Improving a minibinder against a Tenacibaculum acetyltransferase

The target is an acetyltransferase (GNAT) domain-containing protein from Tenacibaculum.

Target sequence: MIYKETHALSEFEKEAVRLLWNNEYPEIIQQKSKAEFDEYLSQLKNKKHILILKENEVLGWYCDFIRNNELWFAMIIDAKMQGFGEGRKLIQKAKKRNKELNGWVVIENSYLKQNKKEYKSPIEFYKKLGFKIFLNKKLESNEMNAIKIQWKSEDQCH

Starting binder: SSMSDKDQLQFLLSIISPELEEQIDNIKSEEALKAILDEVLKMLKEGKSFSEIRKVAKKMIEEAMQ

Here is the predicted structure of the unmutated complex.
Amino acid sequence: MIYKETHALSEFEKEAVRLLWNNEYPEIIQQKSKAEFDEYLSQLKNKKHILILKENEVLGWYCDFIRNNELWFAMIIDAKMQGFGEGRKLIQKAKKRNKELNGWVVIENSYLKQNKKEYKSPIEFYKKLGFKIFLNKKLESNEMNAIKIQWKSEDQCH
Amino acid sequence: SSMSDKDQLQFLLSIISPELEEQIDNIKSEEALKAILDEVLKMLKEGKSFSEIRKVAKKMIEEAMQ
């Protein structure tokens, strides 16, 4: 496994990340074209990427960026590699260079991926890594529910 | 319920249009937030592209801030 850090993805890497997104996220939020994914990336400020590479295959993507003066991130791990600690390694690298990490997590609610398997929420994974979970009061009324998660480096809440 | 609708809209826009997501905090009308959320969800269910959704959401957000 190689961990590649970059501020800009190559055209090959962008396409690989777009396909990873479409394979691992709920199918209703797919990045359907290269142009749409390019536009999404162009709207992120101060992007920093980390790719997990094996034999020219992109198996993981982490990106952090600035949104409303806060540090936010997105992370996707190929299903084949889930459970091998790769997500934990990415988050540990992110924690070393940031004082906070903010993200959205889709709540598992029988969403389907494009391969028709159920999307599995990573909420317990983030809890184990010390993230605070901000519960959503109105979960059953929406098809795509998500909650905010947050980690802060300043002397954890114990 | 308005906090839940706002959060979901901010999540969806964080994927569809991060620039528009940043503007949601400027919308105070709960009715406007729900209208925008409902339209975005409808367009997603219809299989509309993110580019199409951005255009509609941008117009609705601009109107809600006037």

Nothing here is measured: every structure and binding outcome is a computed prediction.

In the binder's first helix, S14 grazes target Y40 and W104; in its second, E22 forms a salt bridge with target K45 and contacts R67 and N68. Is S14→N/E22→M affinity-enhancing, affinity-reducing or neutral?

Result: Strongly affinity-reducing, by prediction. N14 rests against target W104, but binder D7 loses that contact and M22 cannot keep the salt bridge. Either substitution could be responsible.

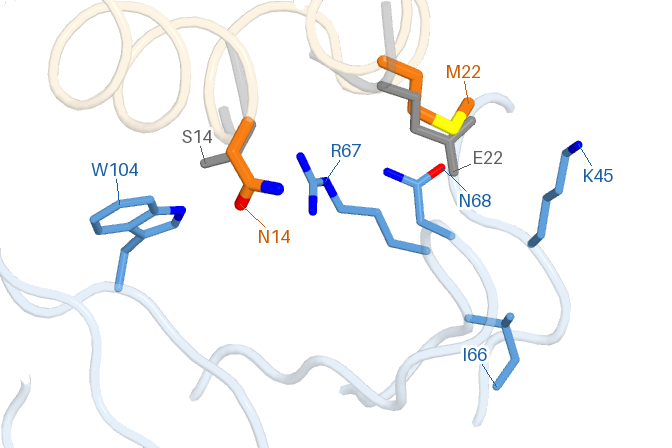
S14→N/E22→M near target K45, R67, N68 and W104, with old side chains gray, new ones orange and target residues blue. The close-ups each come from a single predicted structure, whose polar contacts are dashed; only those that persist from model to model count as bonds in the text.

Binder F11, in helix 1, nestles against target W104, V106, M144 and A146. What does F11→E do to binding?

Result: Predicted binding is severely impaired, and the mutant cannot be reliably placed. A carboxylate probably suits this nonpolar patch poorly.

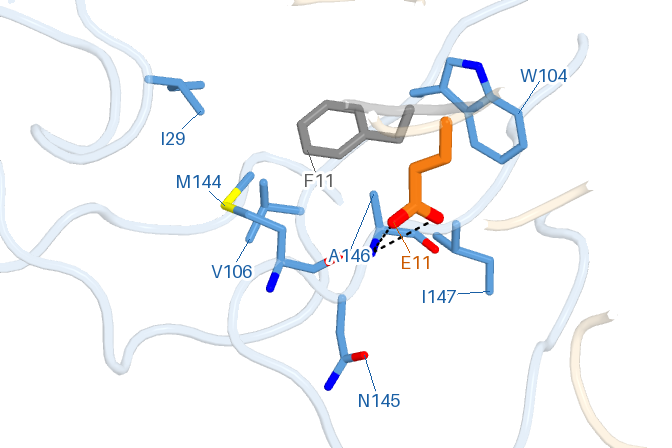
F11→E beside target W104, V106, M144 and A146.

Binder I15 in helix 1 touches target W21 and I29, loop residue S17 hydrogen-bonds to target Q43, and F50 in helix 4 lies against target I29, Q30 and Q31. Which binds more strongly, I15→Y/S17→T/F50→Y or the starting design?

Result: The start is predicted far stronger. Y15 adds target Y25, T17 keeps its bond and Y50 bonds to the target backbone, but binder F11 loses target V106. Extra bulk may shift helix 1.

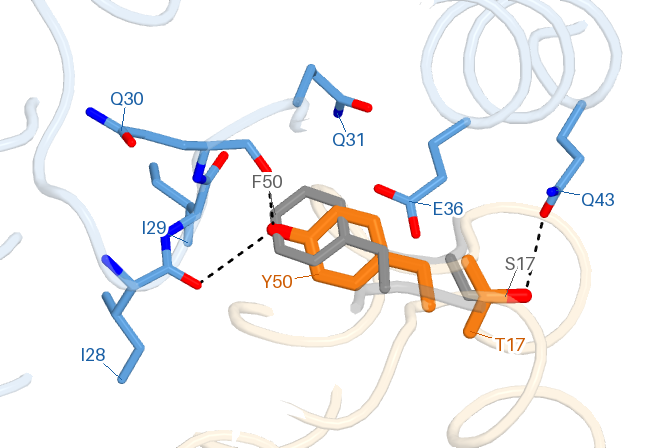
F50→Y and S17→T with target I29, Q30, E36 and Q43.

Binder E19, in helix 2, holds target Q43 through its backbone. Is F11→L/E19→M/F50→Q, which also removes the rings facing target W104 and I29, likely to reinforce the interaction?

Result: No, it is predicted to undermine it badly. M19 keeps the backbone bond and Q50 gains hydrogen bonds, but L11 loses target V106, M144 and A146. Lost packing plausibly outweighs the polar gains.

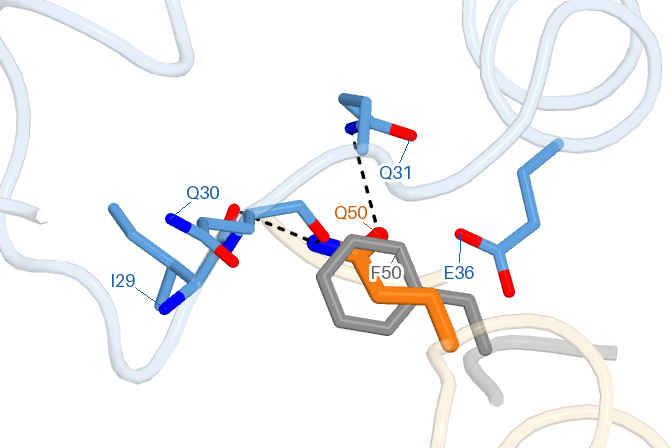
F50→Q among target I29, Q30, Q31 and E36.

Binder P18 opens helix 2 against target Y40, Q43 and L44, while E19 meets target Q43 and E22 target K45. How does P18→Y/E19→Y/E22→R stack up against the incumbent, still the starting design?

Result: Far behind in predicted binding, with no dependable bound arrangement. Tyrosine may overfill the proline's site, and arginine may be repelled by target K45 and R67.

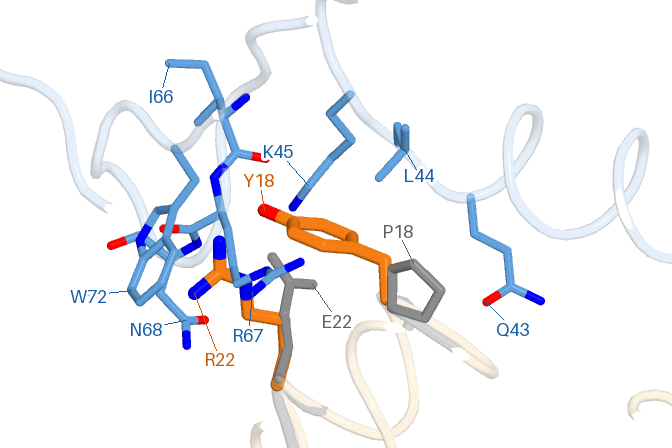
P18→Y and E22→R, laid onto the earlier design's pose, near target Q43, L44, K45 and R67.

Binder S14 only brushes target Y40 and W104. Can we order S14→D without worrying about losing binding?

Result: No, binding is expected to drop sharply. D14 gains a salt bridge to target R67, yet binder D7 loses target W104 and E22 loses target N68. Together with the asparagine mutant, this suggests little room here.

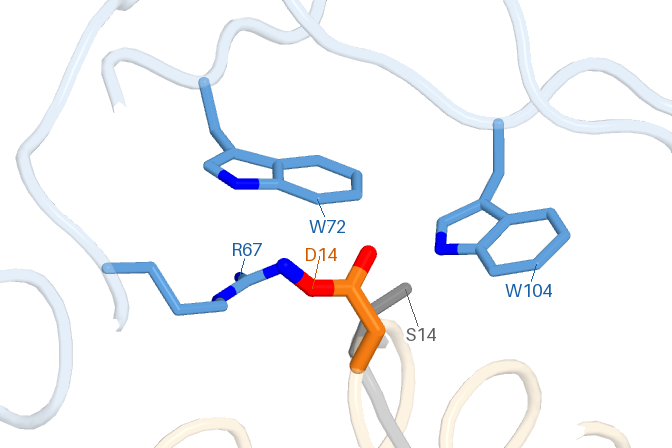
S14→D near target R67, W72 and W104.

Binder F50 lies along target I29, Q30 and Q31. How should we classify the effect of F50→Y alone on affinity?

Result: Predicted to be affinity-enhancing, it becomes the incumbent. Y50 contacts target Q30 and E36 and hydrogen-bonds to the Q30 backbone, so the hydroxyl probably anchors the ring. The earlier triple mutant containing it presumably suffers from its other substitutions.

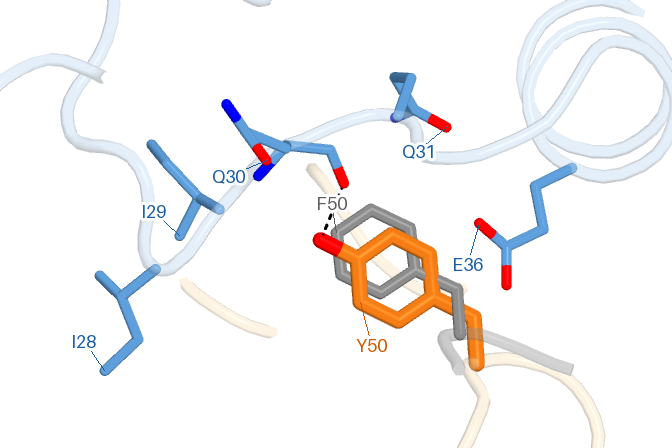
F50→Y beside target I29, Q30, Q31 and E36.

Binder D7 touches target W104 from helix 1, while nearby S4 and helix 2's Q23 have no lasting target partner. How would you characterise binding after S4→A/D7→R/Q23→L?

Result: Predicted binding improves, and all three are kept. R7 retains target W104 and hydrogen-bonds to N136 and the F134 backbone; A4 skims target N136, and L23 stays clear. Arginine's reach may help, but so may the helix-favoring alanine and leucine.

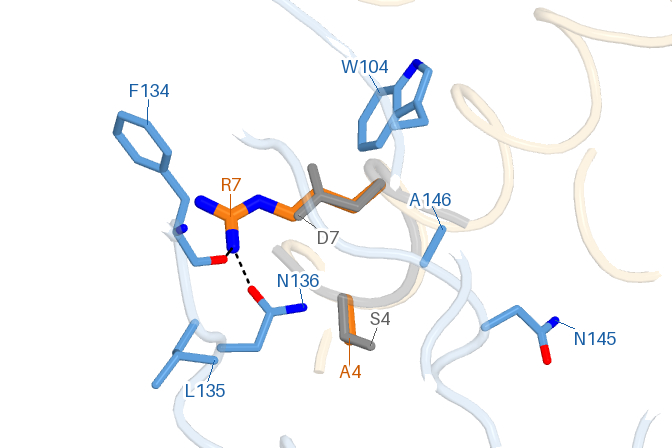
D7→R and S4→A near target W104, F134 and N136.

The binder's terminal S1 has no regular partner, Q10 in helix 1 leans on target W104, and E22 spans target K45, R67 and N68. Which ranks higher, S1→P/Q10→E/E22→D or the incumbent?

Result: The incumbent is predicted to bind more strongly. Both new acids pair with target R67, but D22 gives up target K45 and N68, perhaps because aspartate is too short.

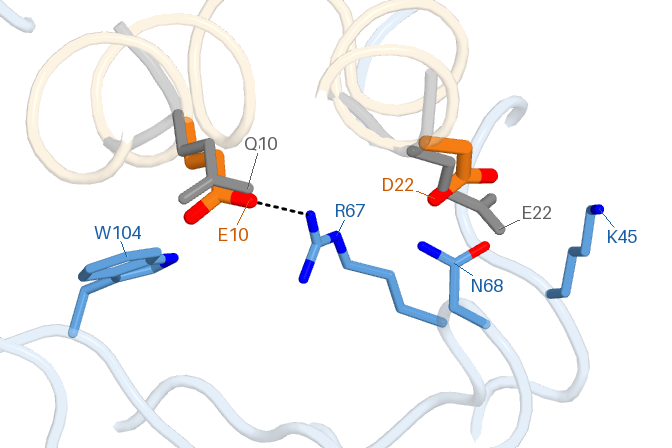
Q10→E and E22→D with target K45, R67, N68 and W104.

Binder R7 bonds to target F134 and N136, E22 to target K45, and Y50 to target Q30. Would R7→D/E22→K/Y50→F reinforce the interaction?

Result: No, the prediction is weaker. The bonds to the target's F134 and Q30 backbones disappear, and K22 merely grazes target N68. The charge reversal and the missing hydroxyl may both contribute.

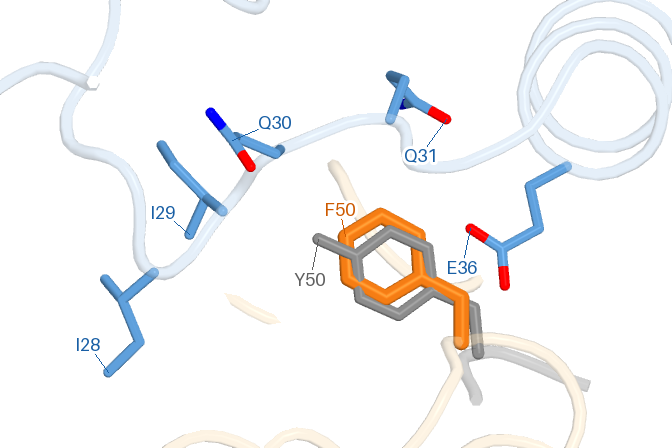
Y50→F against target I29, Q30, Q31 and E36.

Binder S17, between the first two helices, hydrogen-bonds to target Q43. Where does S17→Q stand against the incumbent?

Result: Far behind, as modelled. Q17 touches target Q43 without that bond, and binder E22 loses its bonds to target N68. This turn seems to need a short side chain.

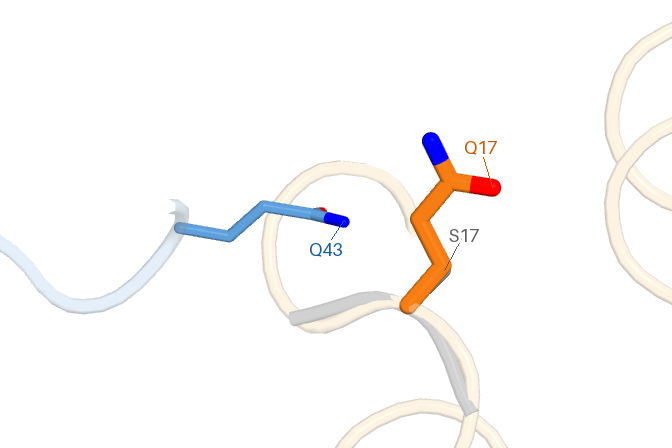
S17→Q beside target Q43.

Binder E21, in helix 2, pairs with target R67 and bonds to W104, while R7 and Y50 grip the target backbone at F134 and Q30. Is R7→S/E21→A/Y50→H safe to order?

Result: Yes, predicted binding holds about steady, though the incumbent stays. S7 keeps target W104 and H50 keeps target E36, but A21 makes no lasting contact. The contacts do not explain why so many losses cost so little.

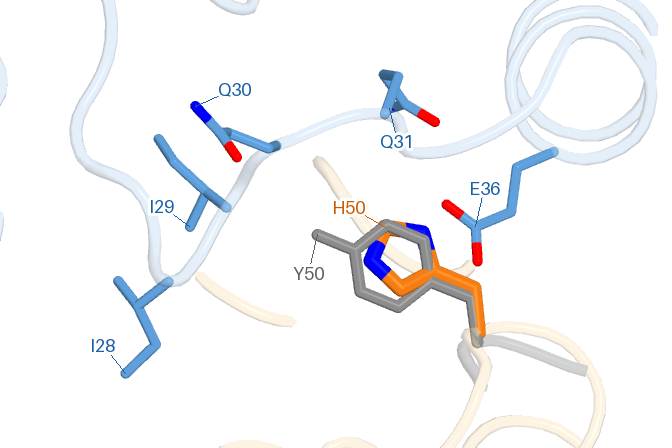
Y50→H near target I29, Q30, Q31 and E36.

Binder E22 engages target K45, R67 and N68. Does E22→L alone enhance affinity, reduce it or leave it unchanged?

Result: It reduces predicted affinity. L22 keeps only its packing against target R67, suggesting that glutamate's salt bridge and hydrogen bonding matter.

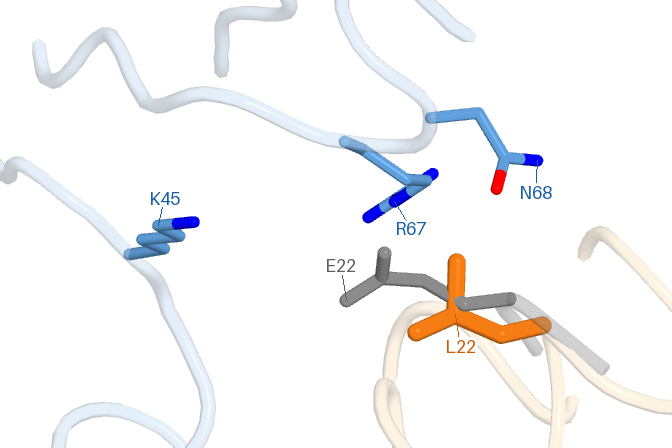
E22→L with target K45, R67 and N68.

Binder L12, in helix 1, has no stable target contact, whereas E21 meets target R67 and W104. What is the binding outcome of L12→F/E21→D?

Result: Computed binding improves, and both join the incumbent. F12 reaches target I29, D21 keeps the salt bridge, and binder Q8 and D25 gain bonds to target A146 and N68, respectively. Added nonpolar contact may explain this, although neither substitution is tested alone.

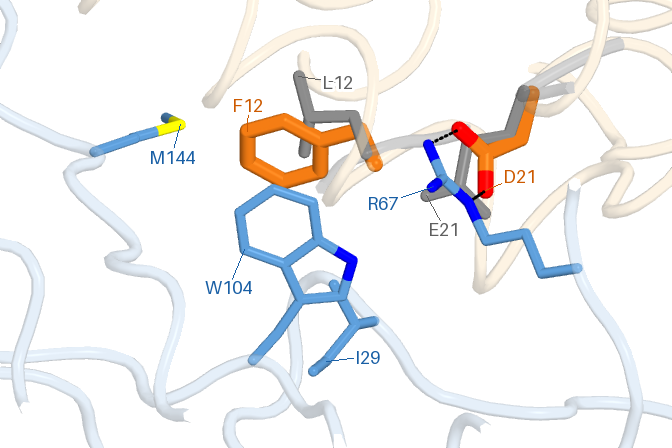
L12→F/E21→D near target I29, R67, W104 and M144.

Binder E19 rests on target Q43 and bonds to it through its own backbone. Which binds more strongly, E19→T or the incumbent?

Result: Neither; the predictions look equivalent, and E19 stays. T19 adds a bond to target Q43, while binder R7 loses target F134. The preserved backbone bond may matter more than the side chain.

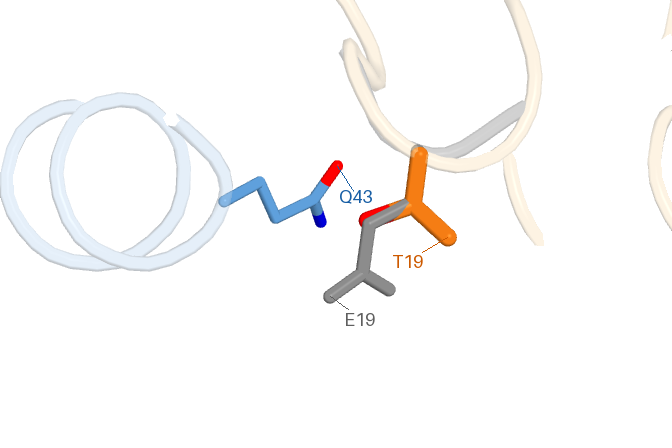
E19→T next to target Q43.

Binder R7 lies on target W104 and bonds to F134 and N136. Is R7→L likely to reinforce the interaction?

Result: No, predicted binding is left much as it is, and R7 remains. L7 keeps only target W104, while binder A4 gains target K138. Arginine's hydrogen bonds therefore appear dispensable.

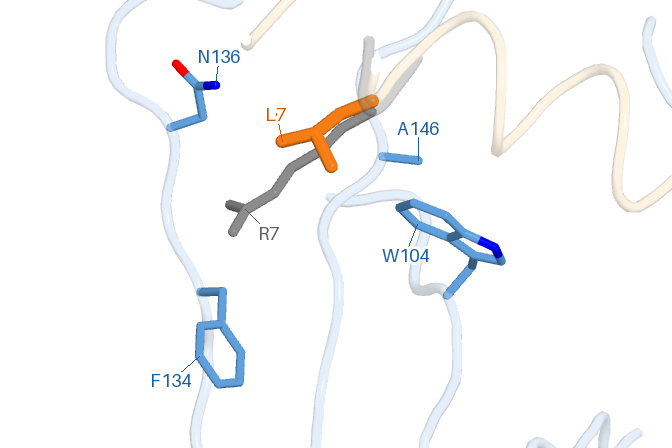
R7→L with target W104, F134 and N136.

Binder Q10 also sits against target W104. How does Q10→K compare with the incumbent?

Result: Far behind in predicted binding. K10 leaves target W104 to bond with N68, and binder D21 loses packing against target R67. A positive charge is probably unwelcome so near that arginine.

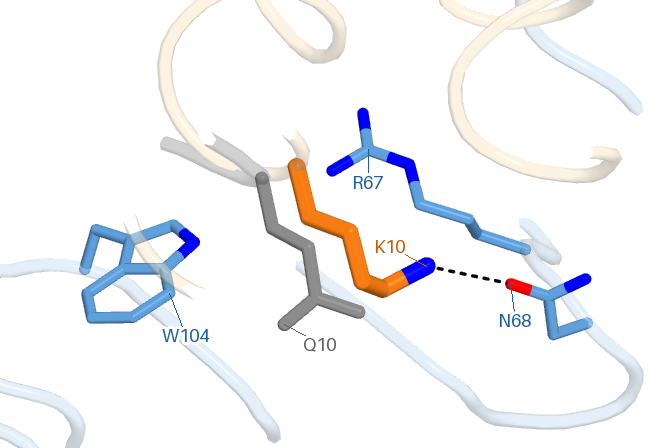
Q10→K near target R67, N68 and W104.

The best design carries S4→A/D7→R/L12→F/E21→D/Q23→L/F50→Y. It is predicted to bind far better than the start, with a confidently modelled interface.

Final sequence: SSMADKRQLQFFLSIISPELDELIDNIKSEEALKAILDEVLKMLKEGKSYSEIRKVAKKMIEEAMQ

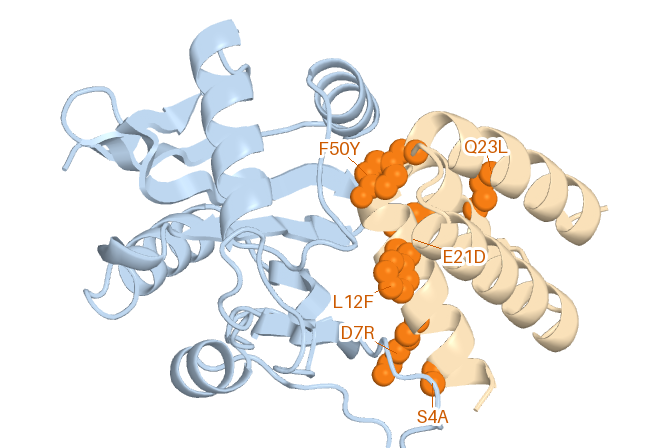
The final complex, with the target pale blue, the binder pale orange and side chains that differ from the start as orange spheres.

What does this target want from a binder? The predictions favor a nonpolar face on helix 1, with aromatic F11 against target W104, V106 and A146, and F12 and I15 around target I29. They favor small residues at binder positions 14 and 17, P18 retained against target Y40, Q43 and L44, glutamate at 22 reaching target K45 and N68, and tyrosine over phenylalanine at 50. Binder positions 7, 19 and probably 21 are more forgiving.

They disfavor an acid at binder position 11, larger side chains at 14 and 17, and positive charge at 10 or 22, near target R67 and K45. A new hydrogen bond or salt bridge is no guarantee of better predicted binding when established contacts are lost along the way.